# Fitting a nanobody to a mixed polar and nonpolar site on a RidA family protein

A site that mixes charges, exposed backbone and nonpolar patches poses a chemical problem: every polar group a binder covers gives up water and needs a replacement partner, while the nonpolar patches need a close fit. The target here, a RidA family protein from Ruminococcus, presented such a surface to a nanobody. All structures and outcomes were computed rather than measured, so every effect on binding is a prediction.

Target sequence: MDFERVNIKGGSAYEDVAGYSRIVKAGPFVYVSGTTSVTPEGTVYGEGDPYEQAKYIFNKLVGLLEENGVSREEVVKVNIFATKSSYNNEITRAYSEYFKESRPCCTWIGIKELNRPTQLVEIEMQAIVGAKA

Starting nanobody: QVQLQESGGGLVQAGGSLRLSCAASGRVDDDMIYGWYRQAPGKERELVATIFADGSTKYADSVRGRFTIARDNAKNTVYLQMNSLNPEDTAVYYCNALENPKHPSDQPDYWGQGTQVTVSS

The predicted pose of the binder on its target:
């Protein structure tokens, strides 16, 4: 059985330069690339504010998923990469606002750095269409 | 902060040539990645050409062999030489700058305001 595959752009210039998609849907399986709070204008939203950065990322990704027929209740895995462990409570607050009801798997780890010091958190996701909580 | 200013657009007959320039100012590094994008009315913006910090280049299939991207780091300027233009090349052309990424993930970038290229038949 061959899955229908759709590559979905997130609007970032680096997607075009490096050749990657924001979202790939392959049959019921949905993969979301690691995302930071970079705006369509190329700026970092929420400098110094890990809650606002995480909220922006979740809003962007959930919005793009919903525009493409994937509900937040179909998200089964969220991976969070943060540059300091002290950001835990703020990022968890943003995460809970979106996912406390559906309760996907969640991995959170500290990392050394992202591309710029102003980027505090990167988030990736997986979803399965039809797998609502 | 990096500011980008395009110039060199205009009206040209099919088969003609234009050279676009993009002047970069502010906190410009020699390891920036520059690109030219274009957007025709009613269409999505598309990548036309990229020049990496090491001087290597990539081109969209639609412009390969006709367009050349080049950089002059001493002048912080990127050029797009456009030859053998056809009406399908009509678009607003945008310069983009990316700081060389440390990791394969999102990063901030910078955009110019664009310059119009119109190719008459």
């Amino acid at each position: 059985m061959d899955f229908e595959r759709v590559n979905i752009k997130g609007g970032s210039a680096y997607e075009d330069v490096a050749g990657y998609s924001r979202i790939v849907k392959a049959g019921p399986f949905v993969y979301v690339s690691g995302t930071t709070s970079v705006t369509p204008e190329g700026t970092v939203y929420g400098e110094g504010d890990p809650y606002e950065q995480a909220k922006y990322i979740f809003n962007k990704l959930v919005g793009l998923l919903e525009e493409n027929g994937v509900s937040r209740e179909e998200v089964v895995k969220v991976n969070i990469f943060a540059t300091k462990s002290s950001y835990n409570n703020e990022i968890t607050r943003a995460y809970s606002e979106y996912f406390k009801e559906s309760r996907p798997c969640c991995t959170w780890i500290g990392i050394k750095e992202l591309n710029r010091p102003t980027q505090l958190v990167e988030i990736e996701m997986q979803a399965i269409v039809g797998a609502k909580a | 902060q990096v500011q980008l200013q395009e110039s060199g657009g205009g009206l040209v007959q099919a088969g003609g040539s234009l050279r676009l320039s993009c002047a970069a100012s502010g906190r410009v590094d020699d390891d920036m990645i520059y690109g030219w994008y274009r957007q025709a009315p009613g269409k999505e913006r598309e990548l036309v050409a990229t020049i990496f910090a090491d001087g290597s280049t990539k081109y969209a299939d639609s412009v390969r062999g006709r367009f050349t991207i080049a950089r002059d780091n001493a002048k912080n300027t990127v050029y797009l030489q456009m030859n053998s233009l056809n009406p399908e090349d009509t678009a607003v052309y945008y310069c983009n700058a990316l700081e060389n990424p440390k990791h394969p993930s999102d990063q901030p970038d910078y955009w110019g305001q664009g310059t119009q290229v119109t190719v008459s038949s």

Residues are numbered sequentially along each chain, without an antibody numbering scheme. In the starting model, the binder's third complementarity-determining loop, CDR3, made most of the contacts, while CDR2 and the framework met a target helix around Asp16 and Val17. Each trial was built on and compared with the parent sequence, meaning the best design up to that point.

## Trial 1: p.Leu98His + p.Glu99Tyr + p.Pro101Thr

In the binder's CDR3, Leu98 lay against target Tyr14 and Val17, Glu99 formed a salt bridge with target Arg116, and Pro101 rested on Tyr14. Replacing all three was strongly disfavored by the calculation. No reliable pose emerged. Losing a charge pair along with nonpolar contact was a plausible cause, but no single mutation could be blamed.

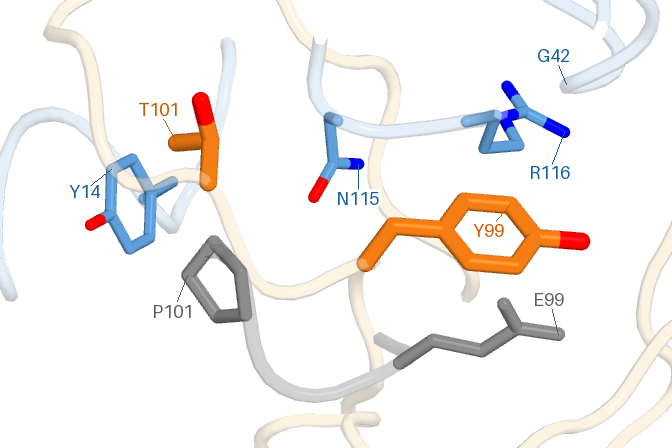
Mutations p.Pro101Thr and p.Glu99Tyr appear near target Tyr14, Asn115 and Arg116, with old side chains gray, new ones orange and target residues blue. Dashes in these pictures mark polar contacts in a single prediction; the text follows the consensus of the predictions, so the two can differ.

## Trial 2: p.Asp106Leu

Binder Asp106, in CDR3, paired with target Arg22 and hydrogen-bonded to target Thr36. Leucine was predicted to weaken binding greatly, and the nanobody could not be placed with confidence. Although similar in shape, leucine has no charge or side-chain acceptors, so it probably left these polar partners unsatisfied.

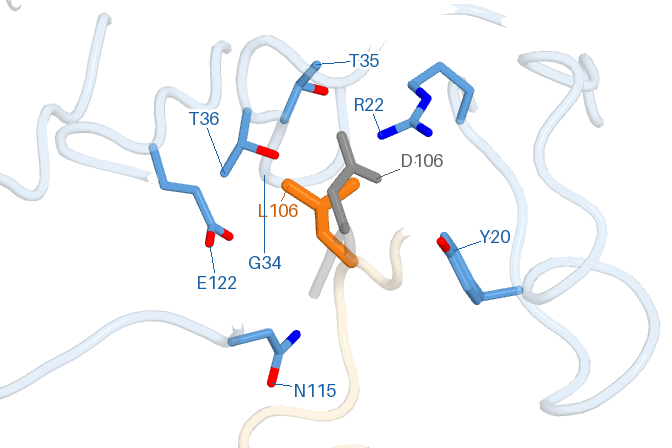
Mutation p.Asp106Leu is shown among target Tyr20, Arg22, Thr35 and Thr36.

## Trial 3: p.His103Phe + p.Pro108Phe + p.Asp109Gln

Binder His103 touched target Leu114 and Asn115, binder Pro108 touched target Val44 and Arg116, and binder Asp109 shared a backbone hydrogen bond with target Gly42. This CDR3 variant was less likely to bind, by the model.

The new rings additionally reached target Glu113, Val38 and Gln119, and the glutamine bonded to the target backbone at Gly11 and Ala13. However, binder Glu99 lost its packing and backbone bond with Arg116, suggesting that the new contacts displaced more useful ones.

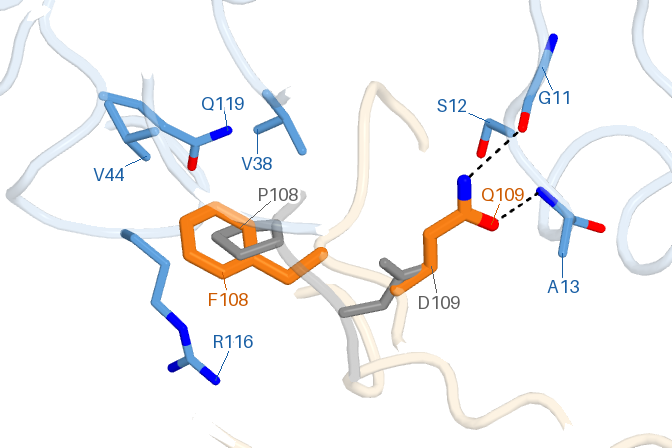
Mutations p.Pro108Phe and p.Asp109Gln are drawn with target Gly11, Ala13, Val38, Val44 and Arg116.

## Trial 4: p.Phe52Tyr

This mutation added a hydroxyl to binder Phe52, a CDR2 residue leaning on target Val17. Predicted binding was essentially unchanged, and the parent sequence was kept. Tyrosine preserved the contact and bonded to the Val17 backbone, while binder Lys102 lost its salt bridge to target Glu113. Gains and losses may have cancelled.

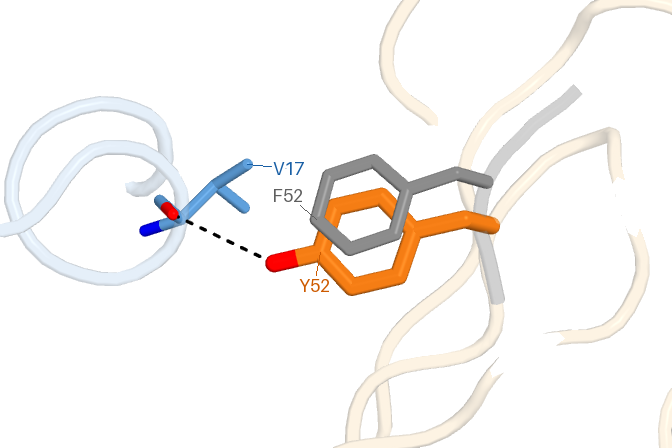
Mutation p.Phe52Tyr is shown beside target Val17.

## Trial 5: p.Lys58Asn + p.Pro108Phe

Binder Lys58, in CDR2, had no consistent partner, whereas Pro108 sat against target Val44 and Arg116. The pair of mutations was computed to be unfavorable. With no dependable pose, the contacts could not explain why.

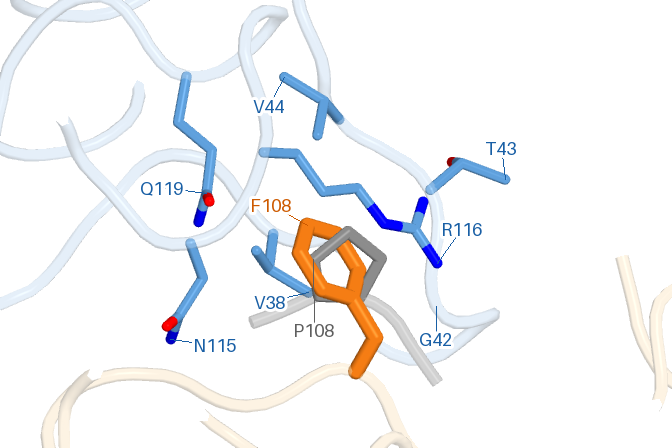
Mutation p.Pro108Phe appears near target Val38, Val44, Arg116 and Gln119.

## Trial 6: p.Pro101Phe + p.Asp109Trp

Large aromatic residues replaced binder Pro101, which met target Tyr14, and binder Asp109, whose backbone bonded to target Gly42. The variant was far less likely to bind, by the model, and its placement was uncertain. Added bulk and the loss of a rigid proline may have disturbed the shape of CDR3.

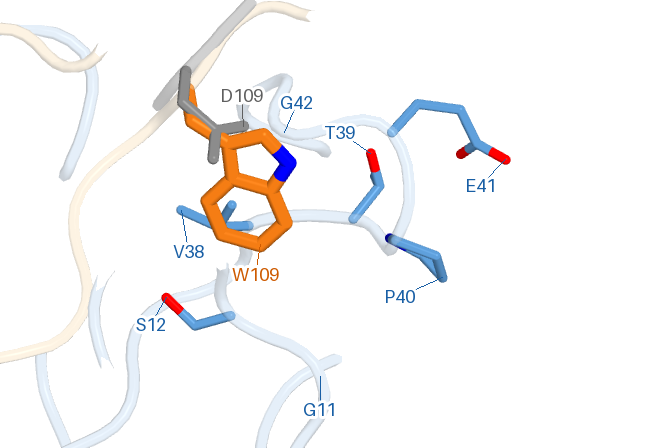
Mutation p.Asp109Trp is drawn with target Ser12, Val38, Pro40, Glu41 and Gly42.

## Trial 7: p.Pro108Phe

Here binder Pro108, the neighbor of target Val44 and Arg116, was changed alone. Phenylalanine was predicted to weaken binding. It added contacts with target Val38, Gly42 and Gln119, but binder Glu99 again lost its packing and backbone bond with Arg116. The larger ring probably gained its extra surface at the expense of the surrounding loop.

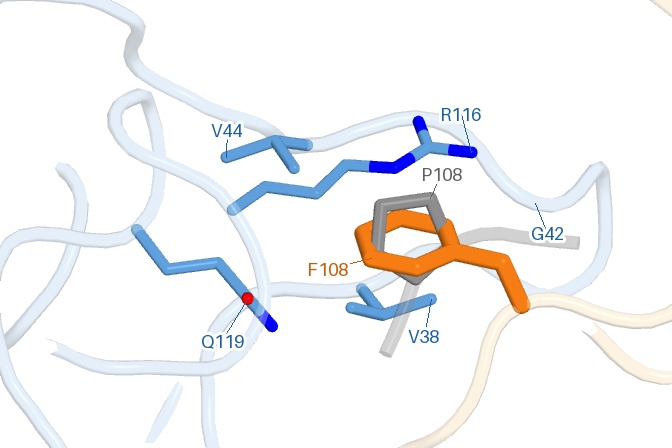
Mutation p.Pro108Phe is shown with target Val38, Gly42, Val44, Arg116 and Gln119.

## Trial 8: p.Asp106Asn

Binder Asp106, the partner of target Arg22 and Thr36, became its neutral amide counterpart. The calculation strongly disfavored the change and yielded no trustworthy pose. Because asparagine is polar and nearly the same size, this pointed to a need for the carboxylate itself, with its charge and its hydrogen-bond-accepting oxygens.

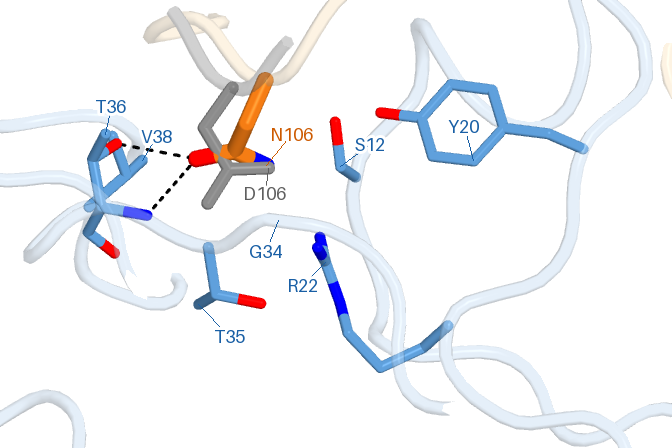
Mutation p.Asp106Asn appears among target Ser12, Tyr20, Arg22 and Thr36.

## Trial 9: p.Leu98Tyr + p.His103Ser + p.Asp106Ile

These mutations altered binder Leu98 beside target Tyr14 and Val17, binder His103 beside target Leu114 and Asn115, and binder Asp106 opposite target Arg22. Together they were computed to be highly unfavorable, with no well-defined complex. Losing the carboxylate could have been enough, so little was learned about the other two mutations.

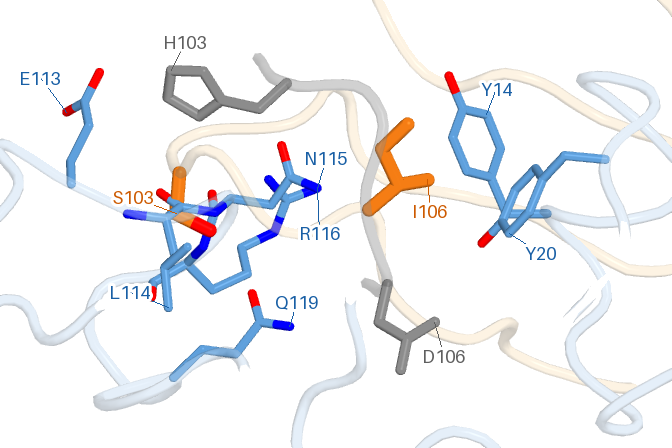
Mutations p.Asp106Ile and p.His103Ser are overlaid on the parent sequence's pose, near target Tyr14, Tyr20, Leu114 and Asn115.

## Trial 10: p.Asp109Gln

Binder Asp109, which held target Gly42 through its backbone, became longer and neutral. The mutation was disfavored by the calculation. Glutamine kept that bond and reached target Gly11, Ser12 and Ala13, but binder His103 and Ser105 lost contacts with target Asn115. Reaching across the site may have pulled CDR3 out of position.

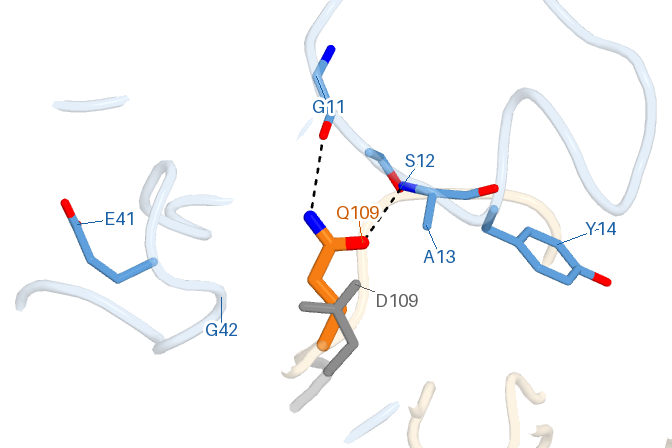
Mutation p.Asp109Gln is drawn with target Gly11, Ser12, Ala13 and Gly42.

## Trial 11: p.Gln107Val + p.Asp109Asn

In CDR3, Gln107 lay against target Asn115, and Asp109 bonded to the backbone of target Gly42. The double mutation was predicted to strengthen binding, and this variant replaced the starting design as the parent sequence.

Both new residues kept those contacts. Elsewhere, binder Leu47 gained contact with target Val17, though some CDR3 contacts lapsed. Branched valine may have stiffened the loop, and asparagine may have helped by removing a negative charge near target Glu41 without adding length. Neither was tested alone.

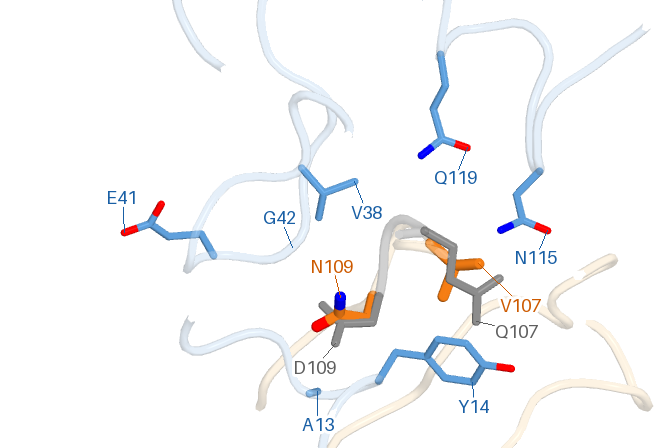
Mutations p.Gln107Val and p.Asp109Asn appear with target Tyr14, Glu41, Gly42 and Asn115.

## Trial 12: p.Thr50Ser + p.Phe52Arg + p.Pro104Val

In CDR2, Thr50 grazed target Val17 and Phe52 rested on it, while Pro104 in CDR3 only brushed target Tyr14. The triple variant was more likely to bind, by the model, and became the parent sequence.

Binder Val104 now sat against target Tyr20, and binder Lys58 bonded to the backbone of target Asp16. The new serine and arginine made only marginal contact. Nonpolar contact with the Tyr20 ring offered a likely explanation, although the trial did not isolate it.

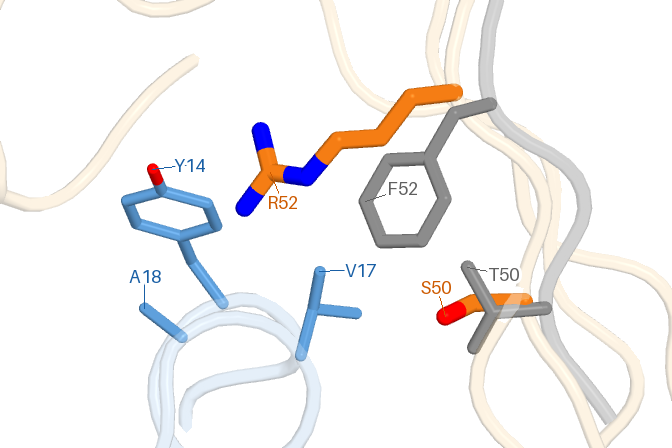
Mutations p.Phe52Arg and p.Thr50Ser are shown near target Tyr14, Val17 and Ala18.

## Trial 13: p.Val104Pro + p.Asn109Glu

Binder Val104, lying on target Tyr20, reverted to proline, and binder Asn109, bonded to target Gly42, became glutamate. This was predicted to weaken binding sharply. Proline gave up the Tyr20 contact, while glutamate extended to target Ser12 and Ala13, much as glutamine had. Lost packing, extra length and the restored negative charge could all have contributed.

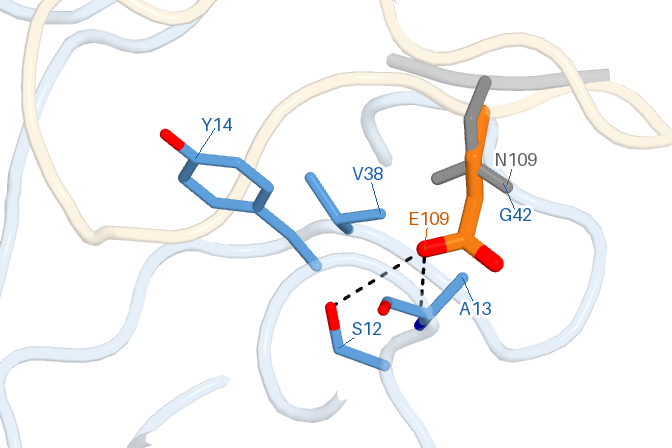
Mutation p.Asn109Glu is drawn with target Ser12, Ala13 and Gly42.

## Trial 14: p.Ser50Thr + p.Arg52Phe + p.Asn109Glu

Binder Ser50 and Arg52, both at the fringe of target Val17, reverted, and glutamate again replaced binder Asn109 beside target Gly42. The combination was computed to be unfavorable.

The restored residues pressed on Val17, but binder Lys58 lost its bonds to the target backbone, and glutamate again reached target Ser12 and Ala13. Since trial 13 shared that glutamate and fared worse, Val104 may have mattered more than the CDR2 pair.

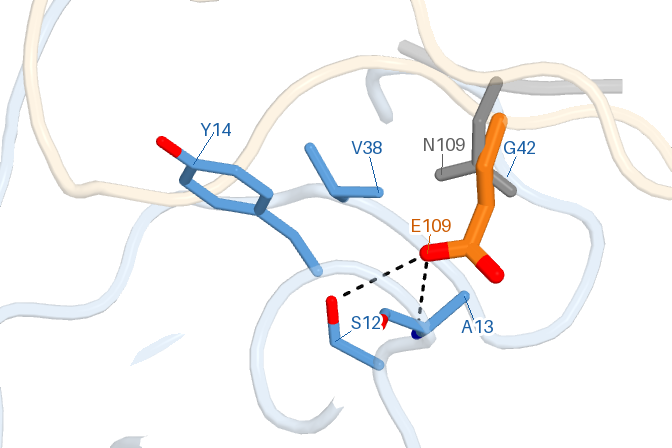
Mutation p.Asn109Glu appears among target Ser12, Ala13, Tyr14, Val38 and Gly42.

## Trial 15: p.Arg52Leu + p.Ser105Leu

Binder Arg52 skimmed target Tyr14 and Val17, while Ser105 in CDR3 hydrogen-bonded to target Glu122 and, through its backbone, target Asn115. Leucine at both positions was heavily disfavored by the calculation.

Binder Leu52 hardly reached the target, and Leu105 traded the serine's bonds for contact with target Tyr14 and Tyr20. Binder Lys102 also lost its salt bridge. A bulky nonpolar group probably fitted poorly where a small hydroxyl had met a carboxylate, though the two mutations were not separated.

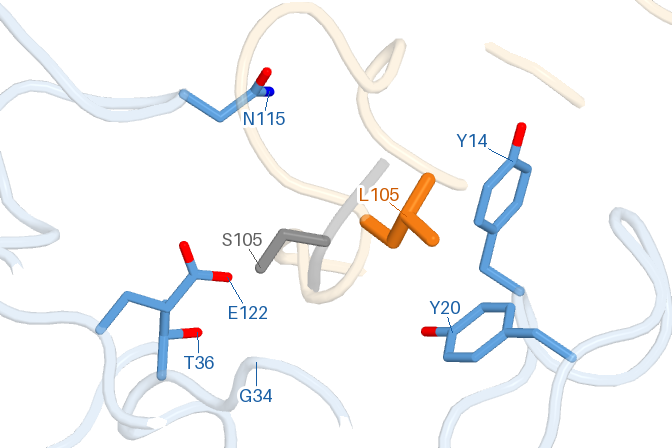
Mutation p.Ser105Leu is shown with target Tyr14, Tyr20, Asn115 and Glu122.

## Trial 16: p.Arg52Met + p.Leu98Ile + p.Pro101Tyr

Binder Leu98 contacted target Tyr14 and Val17, binder Arg52 grazed them, and binder Pro101 rested on Tyr14. The variant was much less likely to bind, by the model.

Methionine remained peripheral and isoleucine added target Ala13, but the new tyrosine lay on target Asn115 instead of Tyr14. Binder Val104 also lost target Tyr20, suggesting that the combination had shifted the loop on these aromatic residues.

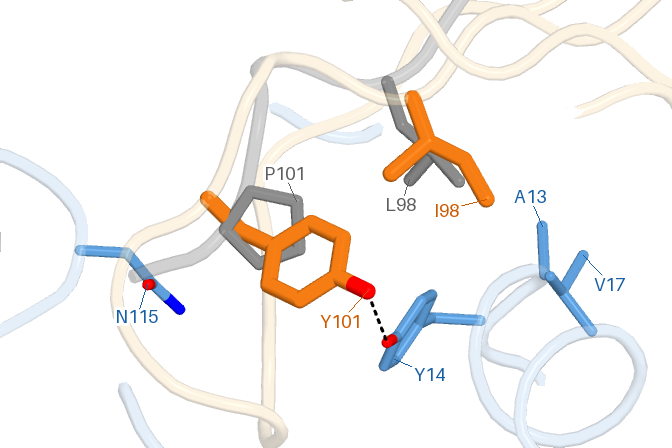
Mutations p.Leu98Ile and p.Pro101Tyr are drawn with target Ala13, Tyr14, Val17 and Asn115.

## Trial 17: p.His103Tyr

Binder His103 lay along target Leu114 and Asn115, with a backbone bond to the latter. Tyrosine was favored by the calculation and was carried into the parent sequence. It retained those contacts and added both packing and a hydrogen bond with target Glu113. Its longer, hydroxyl-tipped ring apparently reached a new partner without disturbing its neighbors.

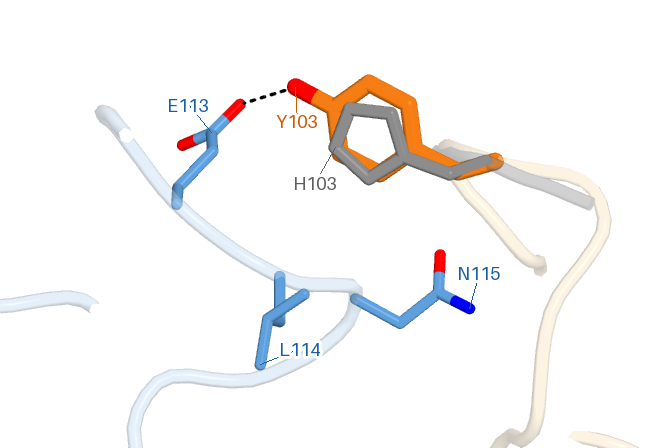
Mutation p.His103Tyr appears beside target Glu113, Leu114 and Asn115.

## Trial 18: p.Asp106Ile

Binder Asp106 still paired with target Arg22 and bonded to target Thr36. Isoleucine was computed to be very unfavorable and gave no credible pose, so the parent sequence stood. The gains elsewhere seemingly could not make up for the missing carboxylate.

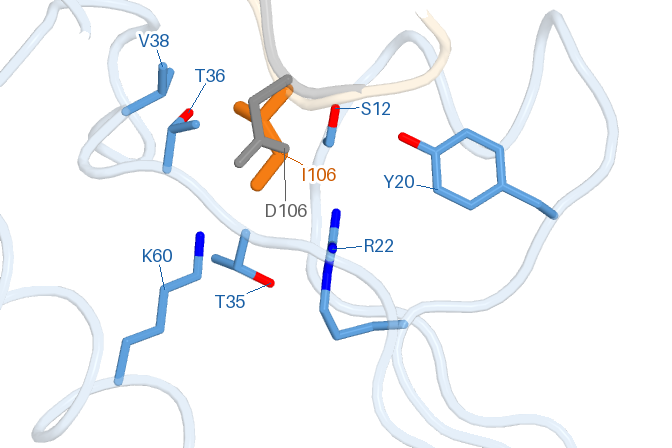
Mutation p.Asp106Ile is shown among target Tyr20, Arg22, Thr36 and Val38.

## The resulting design

The best design came from trial 17 and carried p.Thr50Ser + p.Phe52Arg + p.His103Tyr + p.Pro104Val + p.Gln107Val + p.Asp109Asn. It had a confidently modelled interface and was predicted to bind far better than the starting nanobody.

Final sequence: QVQLQESGGGLVQAGGSLRLSCAASGRVDDDMIYGWYRQAPGKERELVASIRADGSTKYADSVRGRFTIARDNAKNTVYLQMNSLNPEDTAVYYCNALENPKYVSDVPNYWGQGTQVTVSS

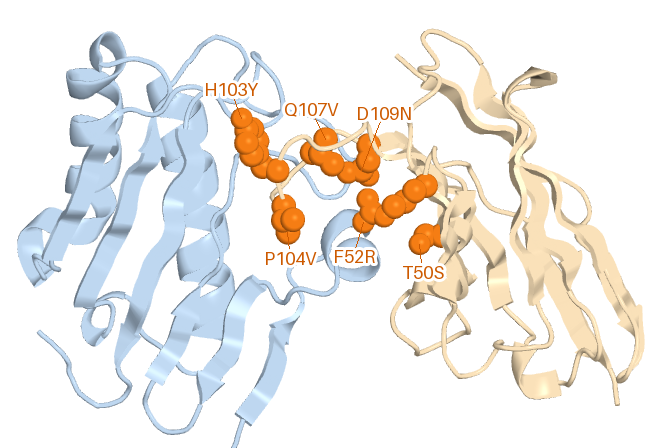
The whole final complex is shown with the target pale blue, the binder pale orange and the side chains that differ from the start as orange spheres.

## What the predictions favored at this site

Above all, the predictions favored aspartate at binder position 106, facing target Arg22 and Thr36, where even asparagine was strongly disfavored. Around it, the best design kept the small, polar Ser105 for target Glu122, acidic Glu99 for target Arg116 and basic Lys102 for target Glu113, although these were not tested individually. Tyrosine at binder position 103 was the only gain traced to a single mutation.

The favored designs covered target Tyr14, Val17 and Tyr20 with modest nonpolar side chains, namely binder Leu98, Pro101, Val104 and Val107, while binder Tyr37, Leu47, Lys58 and Trp111 supported the contact with the target helix. They kept proline at binder position 108 and a short, neutral asparagine at 109, and did not need an aromatic residue at 52.

The predictions argued against removing the Asp106 carboxylate, placing phenylalanine at binder position 108 or lengthening the side chain at 109, and less directly against bulk at 101 or 105. Extra contacts tended to be disfavored when they loosened the hold of CDR3 on target Asn115 and Arg116.